Researcher: How does an antibody grip a surface where greasy side chains sit among charges of both signs? That is the problem at this helix-and-loop site on bacterial tRNA-specific adenosine deaminase.

The target sequence is: MRRALELAARAADDGDVPVGAVVLDPAGVVIGEGRNLREVEGDPTAHAEVVALREAARHTGSWRLEGCTLVVTLEPCPMCAGAAMLARISRIVLGAWDPKLGATGSVWDVVRDRRATHRIEVVGGVLQREASRQLLDFFGERR

The starting antibody Fv is: VH: EVQLVESGGGLIQPGGSLRLSCAASGFTISDYEMSWVRQAPGKGLEWVSVIDTGGRIYYADSVKGRFTISRDNSKNTLYLQMSSLRAEDTAVYYCARLNYVLMIYWGQGTMVTVSS VL: DIQMTQSPFTLSASVGDRVTITCRASQSIDIFLNWYQQKPGKAPKLLIYAVDSLKSGVPSRFSGSESGTDFTLTISSLQPEDFATYYCQQGYAFPFTFGQGTKVEIK

A model of the two together, with the target as the first chain:
């Protein structure tokens, strides 16, 4: 989680919403990193989770990330939850829950729905106060 | 400059209906969550309702079933349709724009008085 | 619903006094605790967000702190412009809820 928080801080420095993510292999090694790049790259899909998943897939040489853990500072939205599910991620560890767009338990639960093609374990609240503070500090001074 | 201007307040009898408007300028209303907060004369603040960017709506229990929040994106305007008004609905009504979960920008308020 | 219990309801103080206002949440609200200042006839103004983060333009004599579900707004040396009503508010869950308010008056 602390590496994901560092990546989130870099996104904030660039004017993007501070979300950071890493993908861990089954041995706990970081194989993909991502931060929110929506504003910097002008890409509506460049969320931290998608960036990290793509890098992890390039690292392994496979679209399948079975046994891997996605660690993210903010609960995935429906797009990112779907991306994690299609990548066959085994576990998501998240910092702050997202009551607005959270798709792993808050608003929806896309990854544990009985109709999902792949189910993912979700662990929330990891360093939640630090993750929440990053978001609040970012939005507290924005127009 | 972000500005919010409420209008449509006035005197109404119990059981009556009234629509409040909040005209937004300096930003696109559909890009932000928008909220109504009220304050009875000499009393504290009470959150009333919010509409999110996707159109999901939440109400305080005290107004649920009687009030409807909505927006017209072509007019950049937030609305609060109030019906079955009661004396306890007498208040200044503020609209507010949220940044994330923070109510930073507020209008000046419009007064609604519900009296026989 | 999360109840916010604010005390005192009214506080009389002199210019230069240290003023403390407390707010208790009925359950954990993480750091989603805000403080507002409201002057008569005006809309509320956000002073402090995230327990202790001062909104830009807010004087450094204002500070916030927490202990569990207890939250404190402190004005270290009260100024004439600080006579107002203060509200705590939780932004953790809908419905958002406010404390009852604390009116700070001239002694």
């Amino acid at each position: 989680m602390r590496r994901a928080l560092e990546l989130a801080a870099r996104a904030a420095d660039d004017g993007d919403v501070p979300v950071g993510a890493v993908v861990l292999d089954p041995a706990g090694v970081v194989i993909g990193e991502g931060r929110n790049l929506r504003e910097v790259e002008g890409d509506p899909t460049a969320h931290a989770e998608v960036v990290a998943l793509r890098e992890a897939a390039r690292h392994t040489g496979s679209w399948r990330l079975e046994g891997c853990t996605l660690v993210v500072t903010l609960e995935p939205c429906p797009m990112c939850a779907g991306a994690a599910m299609l990548a066959r991620i085994s576990r998501i560890v998240l910092g702050a829950w997202d009551p607005k767009l959270g798709a792993t338990g808050s608003v929806w639960d896309v990854v544990r729905d009985r109709r999902a093609t792949h189910r993912i374990e979700v662990v929330g609240g990891v360093l939640q106060r630090e993750a929440s503070r990053q978001l609040l500090d970012f939005f507290g001074e924005r127009r | 400059e972000v500005q919010l201007v409420e209008s449509g307040g006035g005197l109404i009898q119990p059981g009556g209906s009234l629509r409040l408007s909040c005209a937004a300028s300096g930003f696109t209303i559909s890009d932000y969550e928008m909220s109504w907060v009220r304050q009875a004369p000499g009393k504290g603040l009470e959150w009333v309702s919010v509409i999110d960017t996707g159109g999901r709506i939440y109400y305080a229990d005290s107004v649920k079933g009687r009030f409807t929040i909505s927006r017209d994106n072509s007019k950049n305007t937030l609305y609060l349709q109030m019906s079955s008004l009661r004396a306890e609905d007498t208040a200044v009504y503020y609209c507010a724009r949220l940044n994330y979960v923070l109510m930073i920008y507020w209008g000046q308020g419009t007064m609604v008085t519900v009296s026989s | 619903d999360i109840q916010m219990t604010q005390s005192p309801f009214t506080l009389s103080a002199s210019v230069g006094d240290r003023v403390t206002i407390t707010c208790r949440a009925s359950q954990s609200i993480d750091i989603f605790l805000n403080w507002y200042q409201q002057k008569p006839g005006k809309a509320p103004k956000l002073l402090i967000y995230a327990v202790d983060s001062l909104k830009s333009g807010v004087p450094s004599r204002f500070s916030g702190s927490e202990s569990g579900t207890d939250f404190t707004l402190t004005i270290s040396s009260l100024q004439p412009e600080d006579f107002a009503t203060y509200y705590c508010q939780q932004g953790y869950a809908f419905p958002f809820t406010f404390g009852q308010g604390t009116k700070v008056e001239i002694k």

Modeller: All structures and binding outcomes here are computed, and none comes from an assay. H: and L: mark the heavy and light chains, each numbered sequentially, and target residues have no prefix. Initially, CDR-H3 lies against helical L135, L136 and F139, CDR-H1 and CDR-H2 meet the loop residue K100, and the light chain pairs charges with R129, R133 and E141.

Researcher: Could E to W at position H:33, with N to Q at position H:99, weaken the interaction?

Modeller: Yes, it likely weakens it. Tryptophan in CDR-H1 rests against P99 and K100 but cannot keep glutamate's salt bridge to K100. Glutamine in CDR-H3 still hydrogen-bonds to the target backbone, while neighbouring H:R97 and H:Y100 lose their hydrogen bonds. Either swap could be responsible.

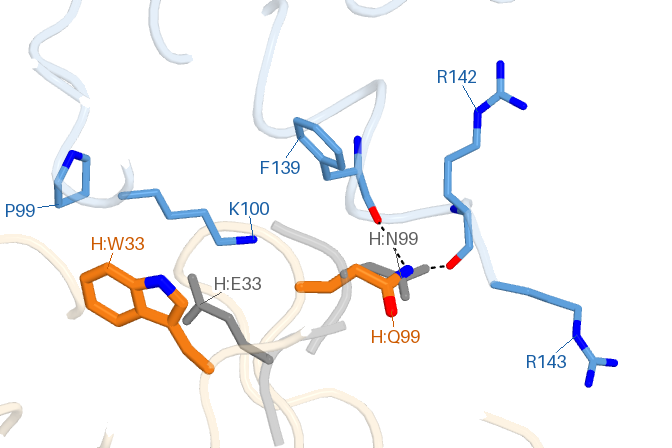
The H:33 E to W and H:99 N to Q swaps near P99, K100, F139 and R142, with old side chains gray, new ones orange and target residues blue. In every panel, a dashed line is a polar contact in that particular model; the description keeps to bonds found in a majority of the models.

Researcher: Is R to W at position H:97, with D to S at position L:30, a downgrade from the running best, still the starting design?

Modeller: Yes, a large predicted downgrade. The arginine bonds to the R143 backbone, and the CDR-L1 aspartate engages Q128, R129 and S132. The mutant has no reliable modelled placement, so its contacts cannot explain the drop.

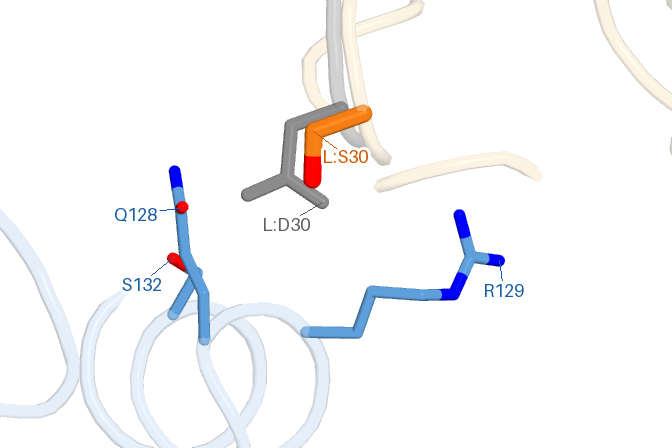
D to S at position L:30, beside Q128, R129 and S132.

Researcher: True or false: D to F at position H:52, with Y to W at position H:100, would boost affinity.

Modeller: True, predicted affinity goes up, and this becomes the running best. Phenylalanine in CDR-H2 lies against K100, where aspartate made no lasting contact. Tryptophan keeps tyrosine's contacts with L135, L136 and F139, trades a backbone hydrogen bond to K100 for packing, and bonds to D98. H:V101 also reaches P99, though L:D30 loses its salt bridge. The rings plausibly help by covering lysine's hydrocarbon stem.

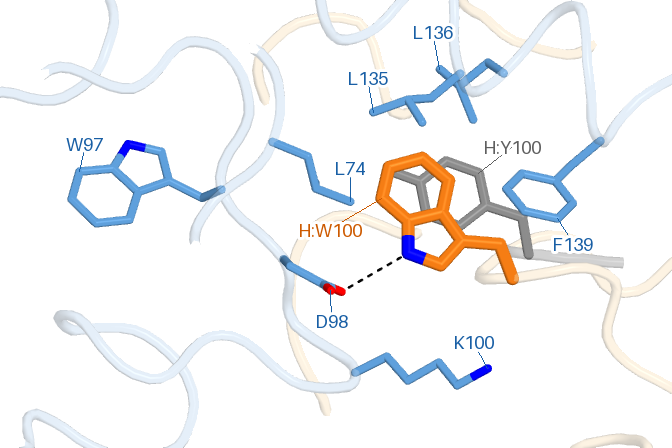
Y to W at position H:100, among D98, K100, L135, L136 and F139.

Researcher: Could L to I at position H:102, with G to N at position L:91, weaken binding?

Modeller: Unlikely; it should stay similar, and neither swap is kept. Isoleucine covers L136 and F139 as leucine does, and the CDR-L3 asparagine only grazes L136. Some light-chain bonds to E141 disappear without evident cost.

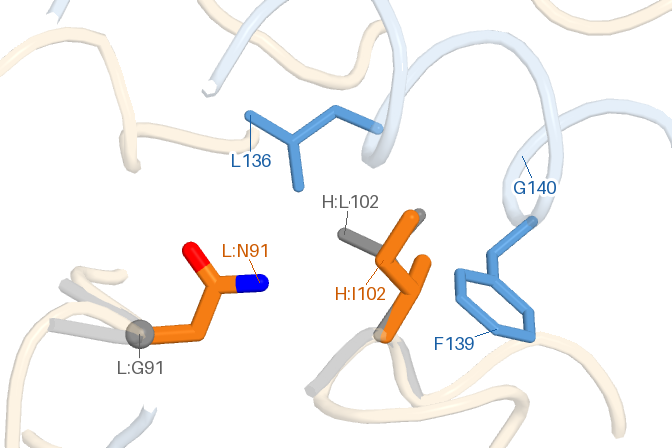
L to I at position H:102 and G to N at position L:91, near L136 and F139.

Researcher: Should S to A at position L:53, with S to I at position L:56, count as a downgrade?

Modeller: No, essentially a lateral move in the predictions, so the running best stands. These CDR-L2 serines give up hydrogen bonds to R133 and E141, and L:Y49 and L:K55 also release E141. Water may readily replace such polar partners.

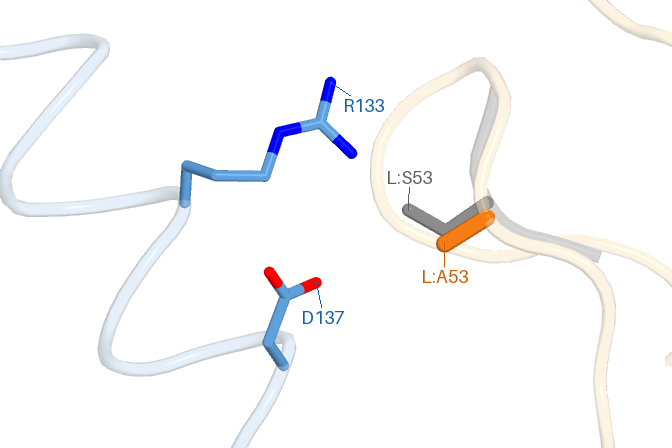
S to A at position L:53, beside R133 and D137.

Researcher: True or false: W to Y at position H:100, with V to A at position L:51, would raise affinity.

Modeller: False; computed affinity goes down. Tyrosine retains the hydrophobic helix contacts but loses D98 and K100, and H:V101 leaves P99. Neither residue at L:51 holds the target, so I suspect the ring change, although an indirect effect of alanine remains possible.

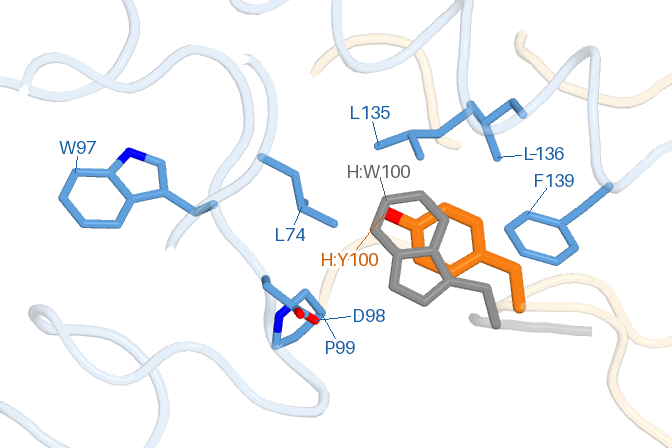
W to Y at position H:100, near D98, L135, L136 and F139.

Researcher: Could I to V at position H:104, Y to A at position H:105 and S to N at position L:56 weaken the interaction?

Modeller: Unlikely; it should stay similar, and the running best is unchanged. Shrinking the end of CDR-H3 removes packing against G140 and glancing contacts with R142 and R143. Asparagine merely brushes E141, while L:K55 shifts from E141 to the R142 backbone. This edge seems tolerant.

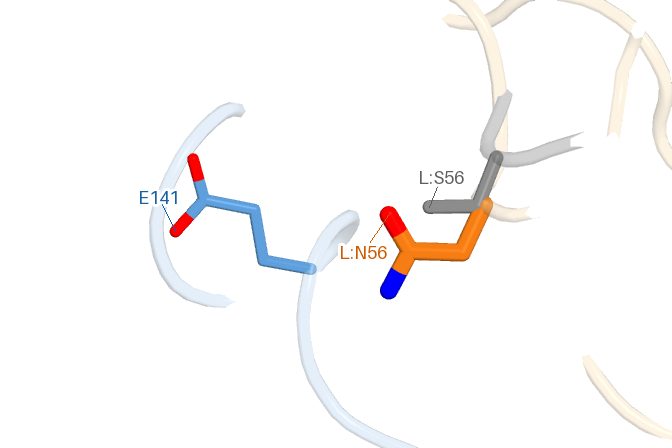
S to N at position L:56, beside E141.

Researcher: Is E to P at position H:33, with F to S at position H:52, a downgrade?

Modeller: Yes, a predicted downgrade. Both replacements hardly reach K100, so its salt bridge and aromatic cover vanish together. H:R56 also loses its bond to that lysine's backbone. Leaving K100 so poorly held is a plausible cause.

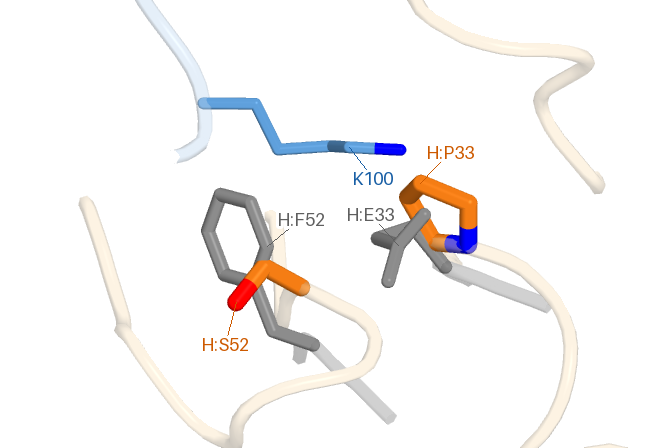
E to P at position H:33 and F to S at position H:52, around K100.

Researcher: True or false: E to D at position H:33, F to Y at position L:32 and F to Y at position L:94 would boost affinity.

Modeller: True, modelled affinity goes up, and all three swaps enter the running best. The shorter acid preserves the K100 salt bridge. In CDR-L1, L:Y32 keeps the packing against S132 and L136 and adds a hydrogen bond to S132. In CDR-L3, L:Y94 just reaches P99. The gain cannot be assigned to one swap.

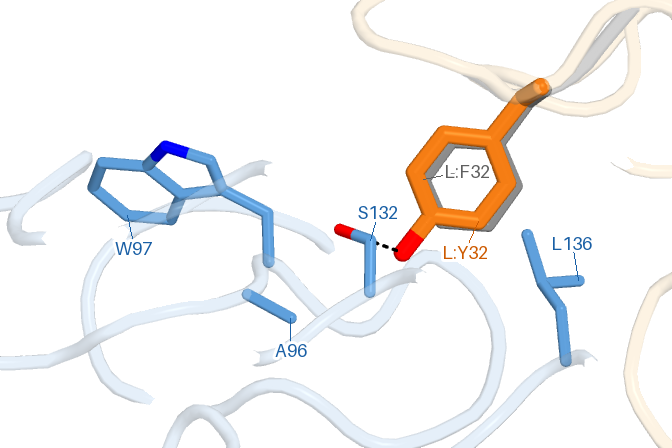
F to Y at position L:32, near W97, S132 and L136.

Researcher: Could F to I at position H:52, D to T at position L:30 and Y to K at position L:49 weaken binding?

Modeller: Yes, they likely weaken it. Isoleucine still touches K100, but threonine loses aspartate's hydrogen bonds to Q128 and S132. The framework lysine forms salt bridges with D137 and E141, where tyrosine hydrogen-bonded to E141. Those charge pairs evidently fail to offset the other changes, perhaps because stripping water from charges is costly.

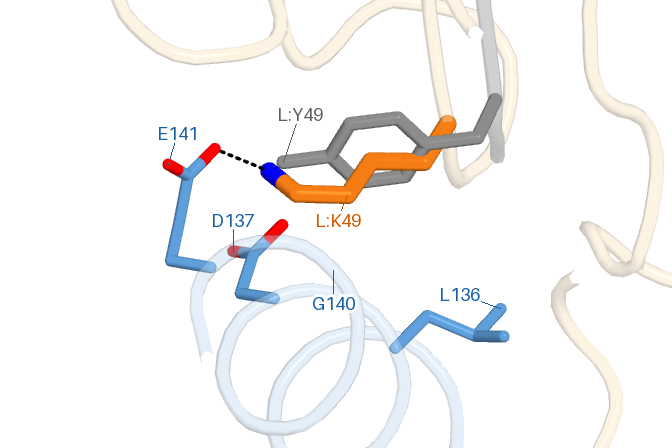
Y to K at position L:49, near L136, D137, G140 and E141.

Researcher: Is the mutant with N to R at position H:99, L to Y at position H:102 and Y to L at position L:32 a downgrade?

Modeller: Yes, a steep one by prediction. Arginine extends asparagine's backbone bonding to R143, but brings positive charge against R142 and R143. H:Y102 loses leucine's contact with F139, L:L32 loses S132, and H:W100 leaves K100. Repulsion and disturbed packing could both contribute.

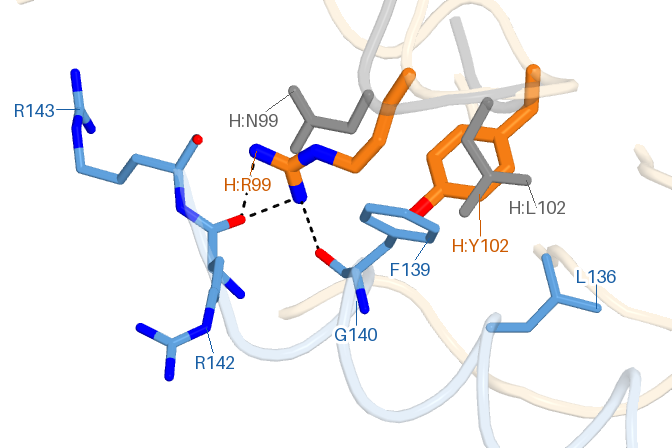
N to R at position H:99 and L to Y at position H:102, near L136, F139, R142 and R143.

Researcher: True or false: F to L at position H:52, N to D at position H:99 and K to L at position L:55 would improve affinity.

Modeller: False; expected affinity falls sharply. Aspartate lacks asparagine's donor group and loses the bonds to the F139 and R142 backbone. H:L52 scarcely meets K100, L:L55 cannot pair with E141, and H:W100 releases D98 and K100. Other mutants shed that E141 bridge harmlessly, so I suspect the heavy-chain swaps.

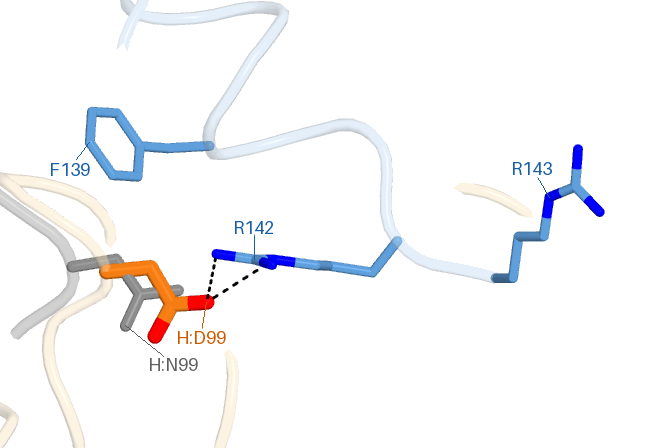
N to D at position H:99, beside F139, R142 and R143.

Researcher: Could F to D at position H:52, Y to F at position L:94 and F to W at position L:96 weaken the interaction?

Modeller: Yes, they likely weaken it. None of the new residues holds the target, so the K100 cover and the light touch on P99 go. H:W100 again loses D98 and K100, suggesting that the phenylalanine at H:52 helps seat CDR-H3.

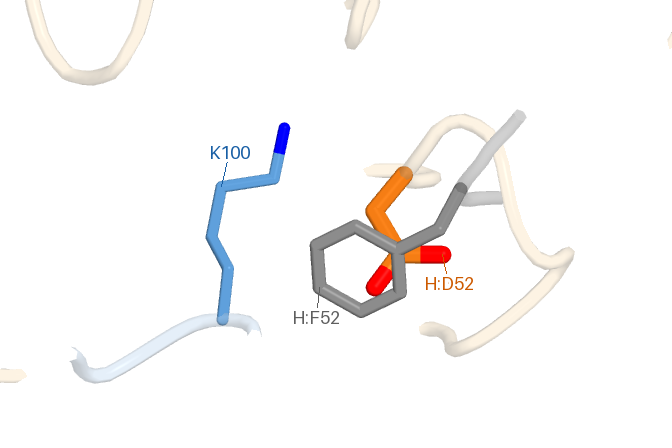
F to D at position H:52, near K100.

Researcher: Should F to L at position H:52, with Y to E at position H:58, be considered a downgrade?

Modeller: Yes, a computed downgrade. Leucine stays against K100, and glutamate loses only tyrosine's faint contact with V107, so the contacts explain little. A flat ring may cover lysine better than a branched chain does.

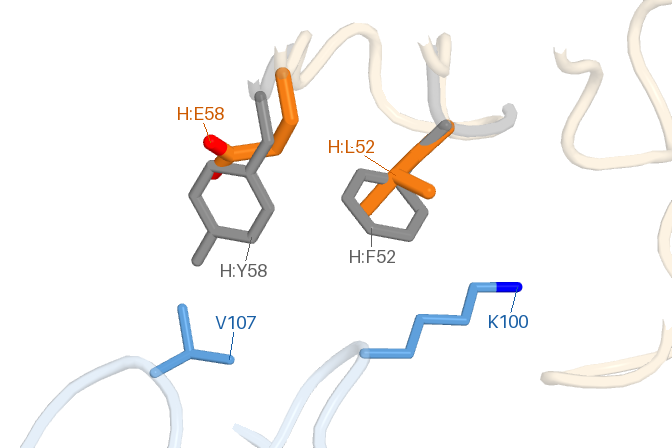
F to L at position H:52 and Y to E at position H:58, near K100 and V107.

Researcher: True or false: Y to K at position L:32, with Y to W at position L:49, would boost affinity.

Modeller: True, predicted affinity goes up, making this the running best. Lysine gives up S132 and L136 to hydrogen-bond with the W97 backbone. Tryptophan spreads beyond tyrosine's footprint, across L136, D137, G140 and E141, bonding to D137 and the L136 backbone. L:S53 also gains D137. The broad ring may suit this stretch of helix, though either swap could drive the gain.

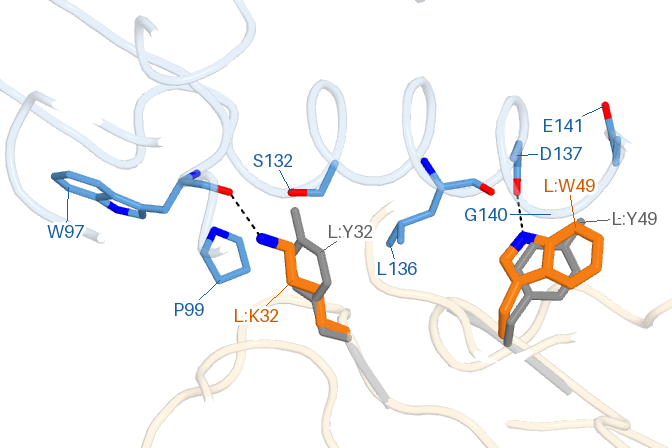
Y to W at position L:49 and Y to K at position L:32, near W97, S132, L136 and D137.

Researcher: Could W to E at position H:100, with Y to N at position H:105, weaken binding?

Modeller: Yes, it likely weakens it greatly. Glutamate abandons L74, K100, L135 and L136, keeps F139, and puts negative charge near D98. Both residues at H:105 only skim R143, which points to the lost tryptophan.

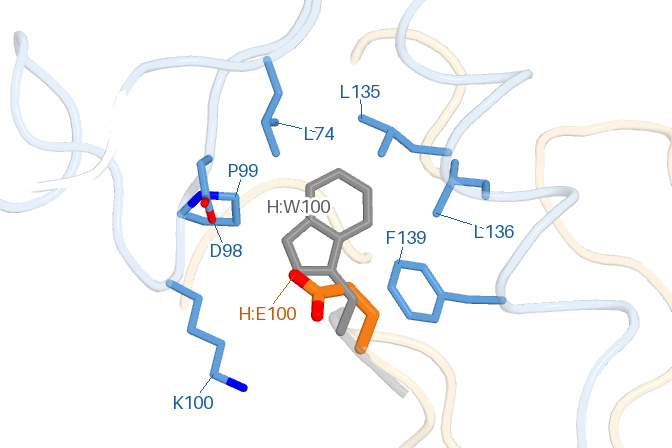
W to E at position H:100, among L74, D98, K100, L135, L136 and F139.

Researcher: Which design is best overall?

Modeller: The one carrying H:D33, H:F52, H:W100, L:K32, L:W49 and L:Y94. Its interface is confidently modelled, and it is predicted to bind far better than the start.

Its sequence is: VH: EVQLVESGGGLIQPGGSLRLSCAASGFTISDYDMSWVRQAPGKGLEWVSVIFTGGRIYYADSVKGRFTISRDNSKNTLYLQMSSLRAEDTAVYYCARLNWVLMIYWGQGTMVTVSS VL: DIQMTQSPFTLSASVGDRVTITCRASQSIDIKLNWYQQKPGKAPKLLIWAVDSLKSGVPSRFSGSESGTDFTLTISSLQPEDFATYYCQQGYAYPFTFGQGTKVEIK

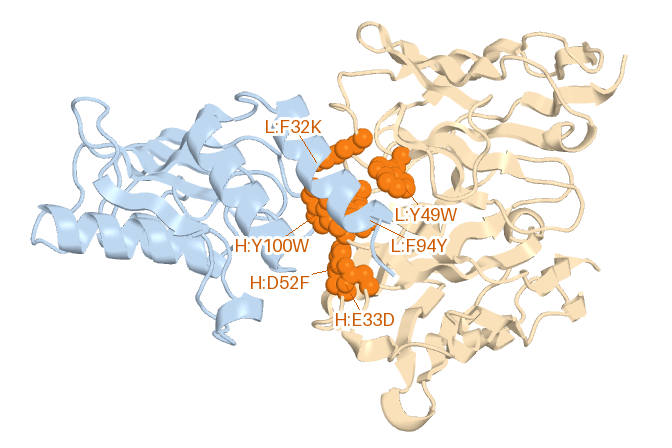
The final complex, with the target pale blue, the binder pale orange and side chains that differ from the start as orange spheres.

Researcher: What does this target want from a binder?

Modeller: The predictions favor tryptophan at H:100, covering L74, L135, L136 and F139 while bonding to D98, with an aliphatic neighbour at H:102. Around K100, they favor an acid at H:33 and phenylalanine at H:52. Near the target's tail, they favor retaining H:N99 and H:R97 as backbone hydrogen-bond donors. On the light chain, they favor tryptophan at L:49 together with lysine at L:32, and keeping L:D30 beside S132. Since the swaps come in groups, individual preferences remain inferences.

The predictions tolerate changes at L:53, L:56, H:104 and H:105. They disfavor mutants that put an acid or smaller ring at H:100, either charge at H:99, or a nonaromatic residue at H:52, and those that remove the acid facing K100.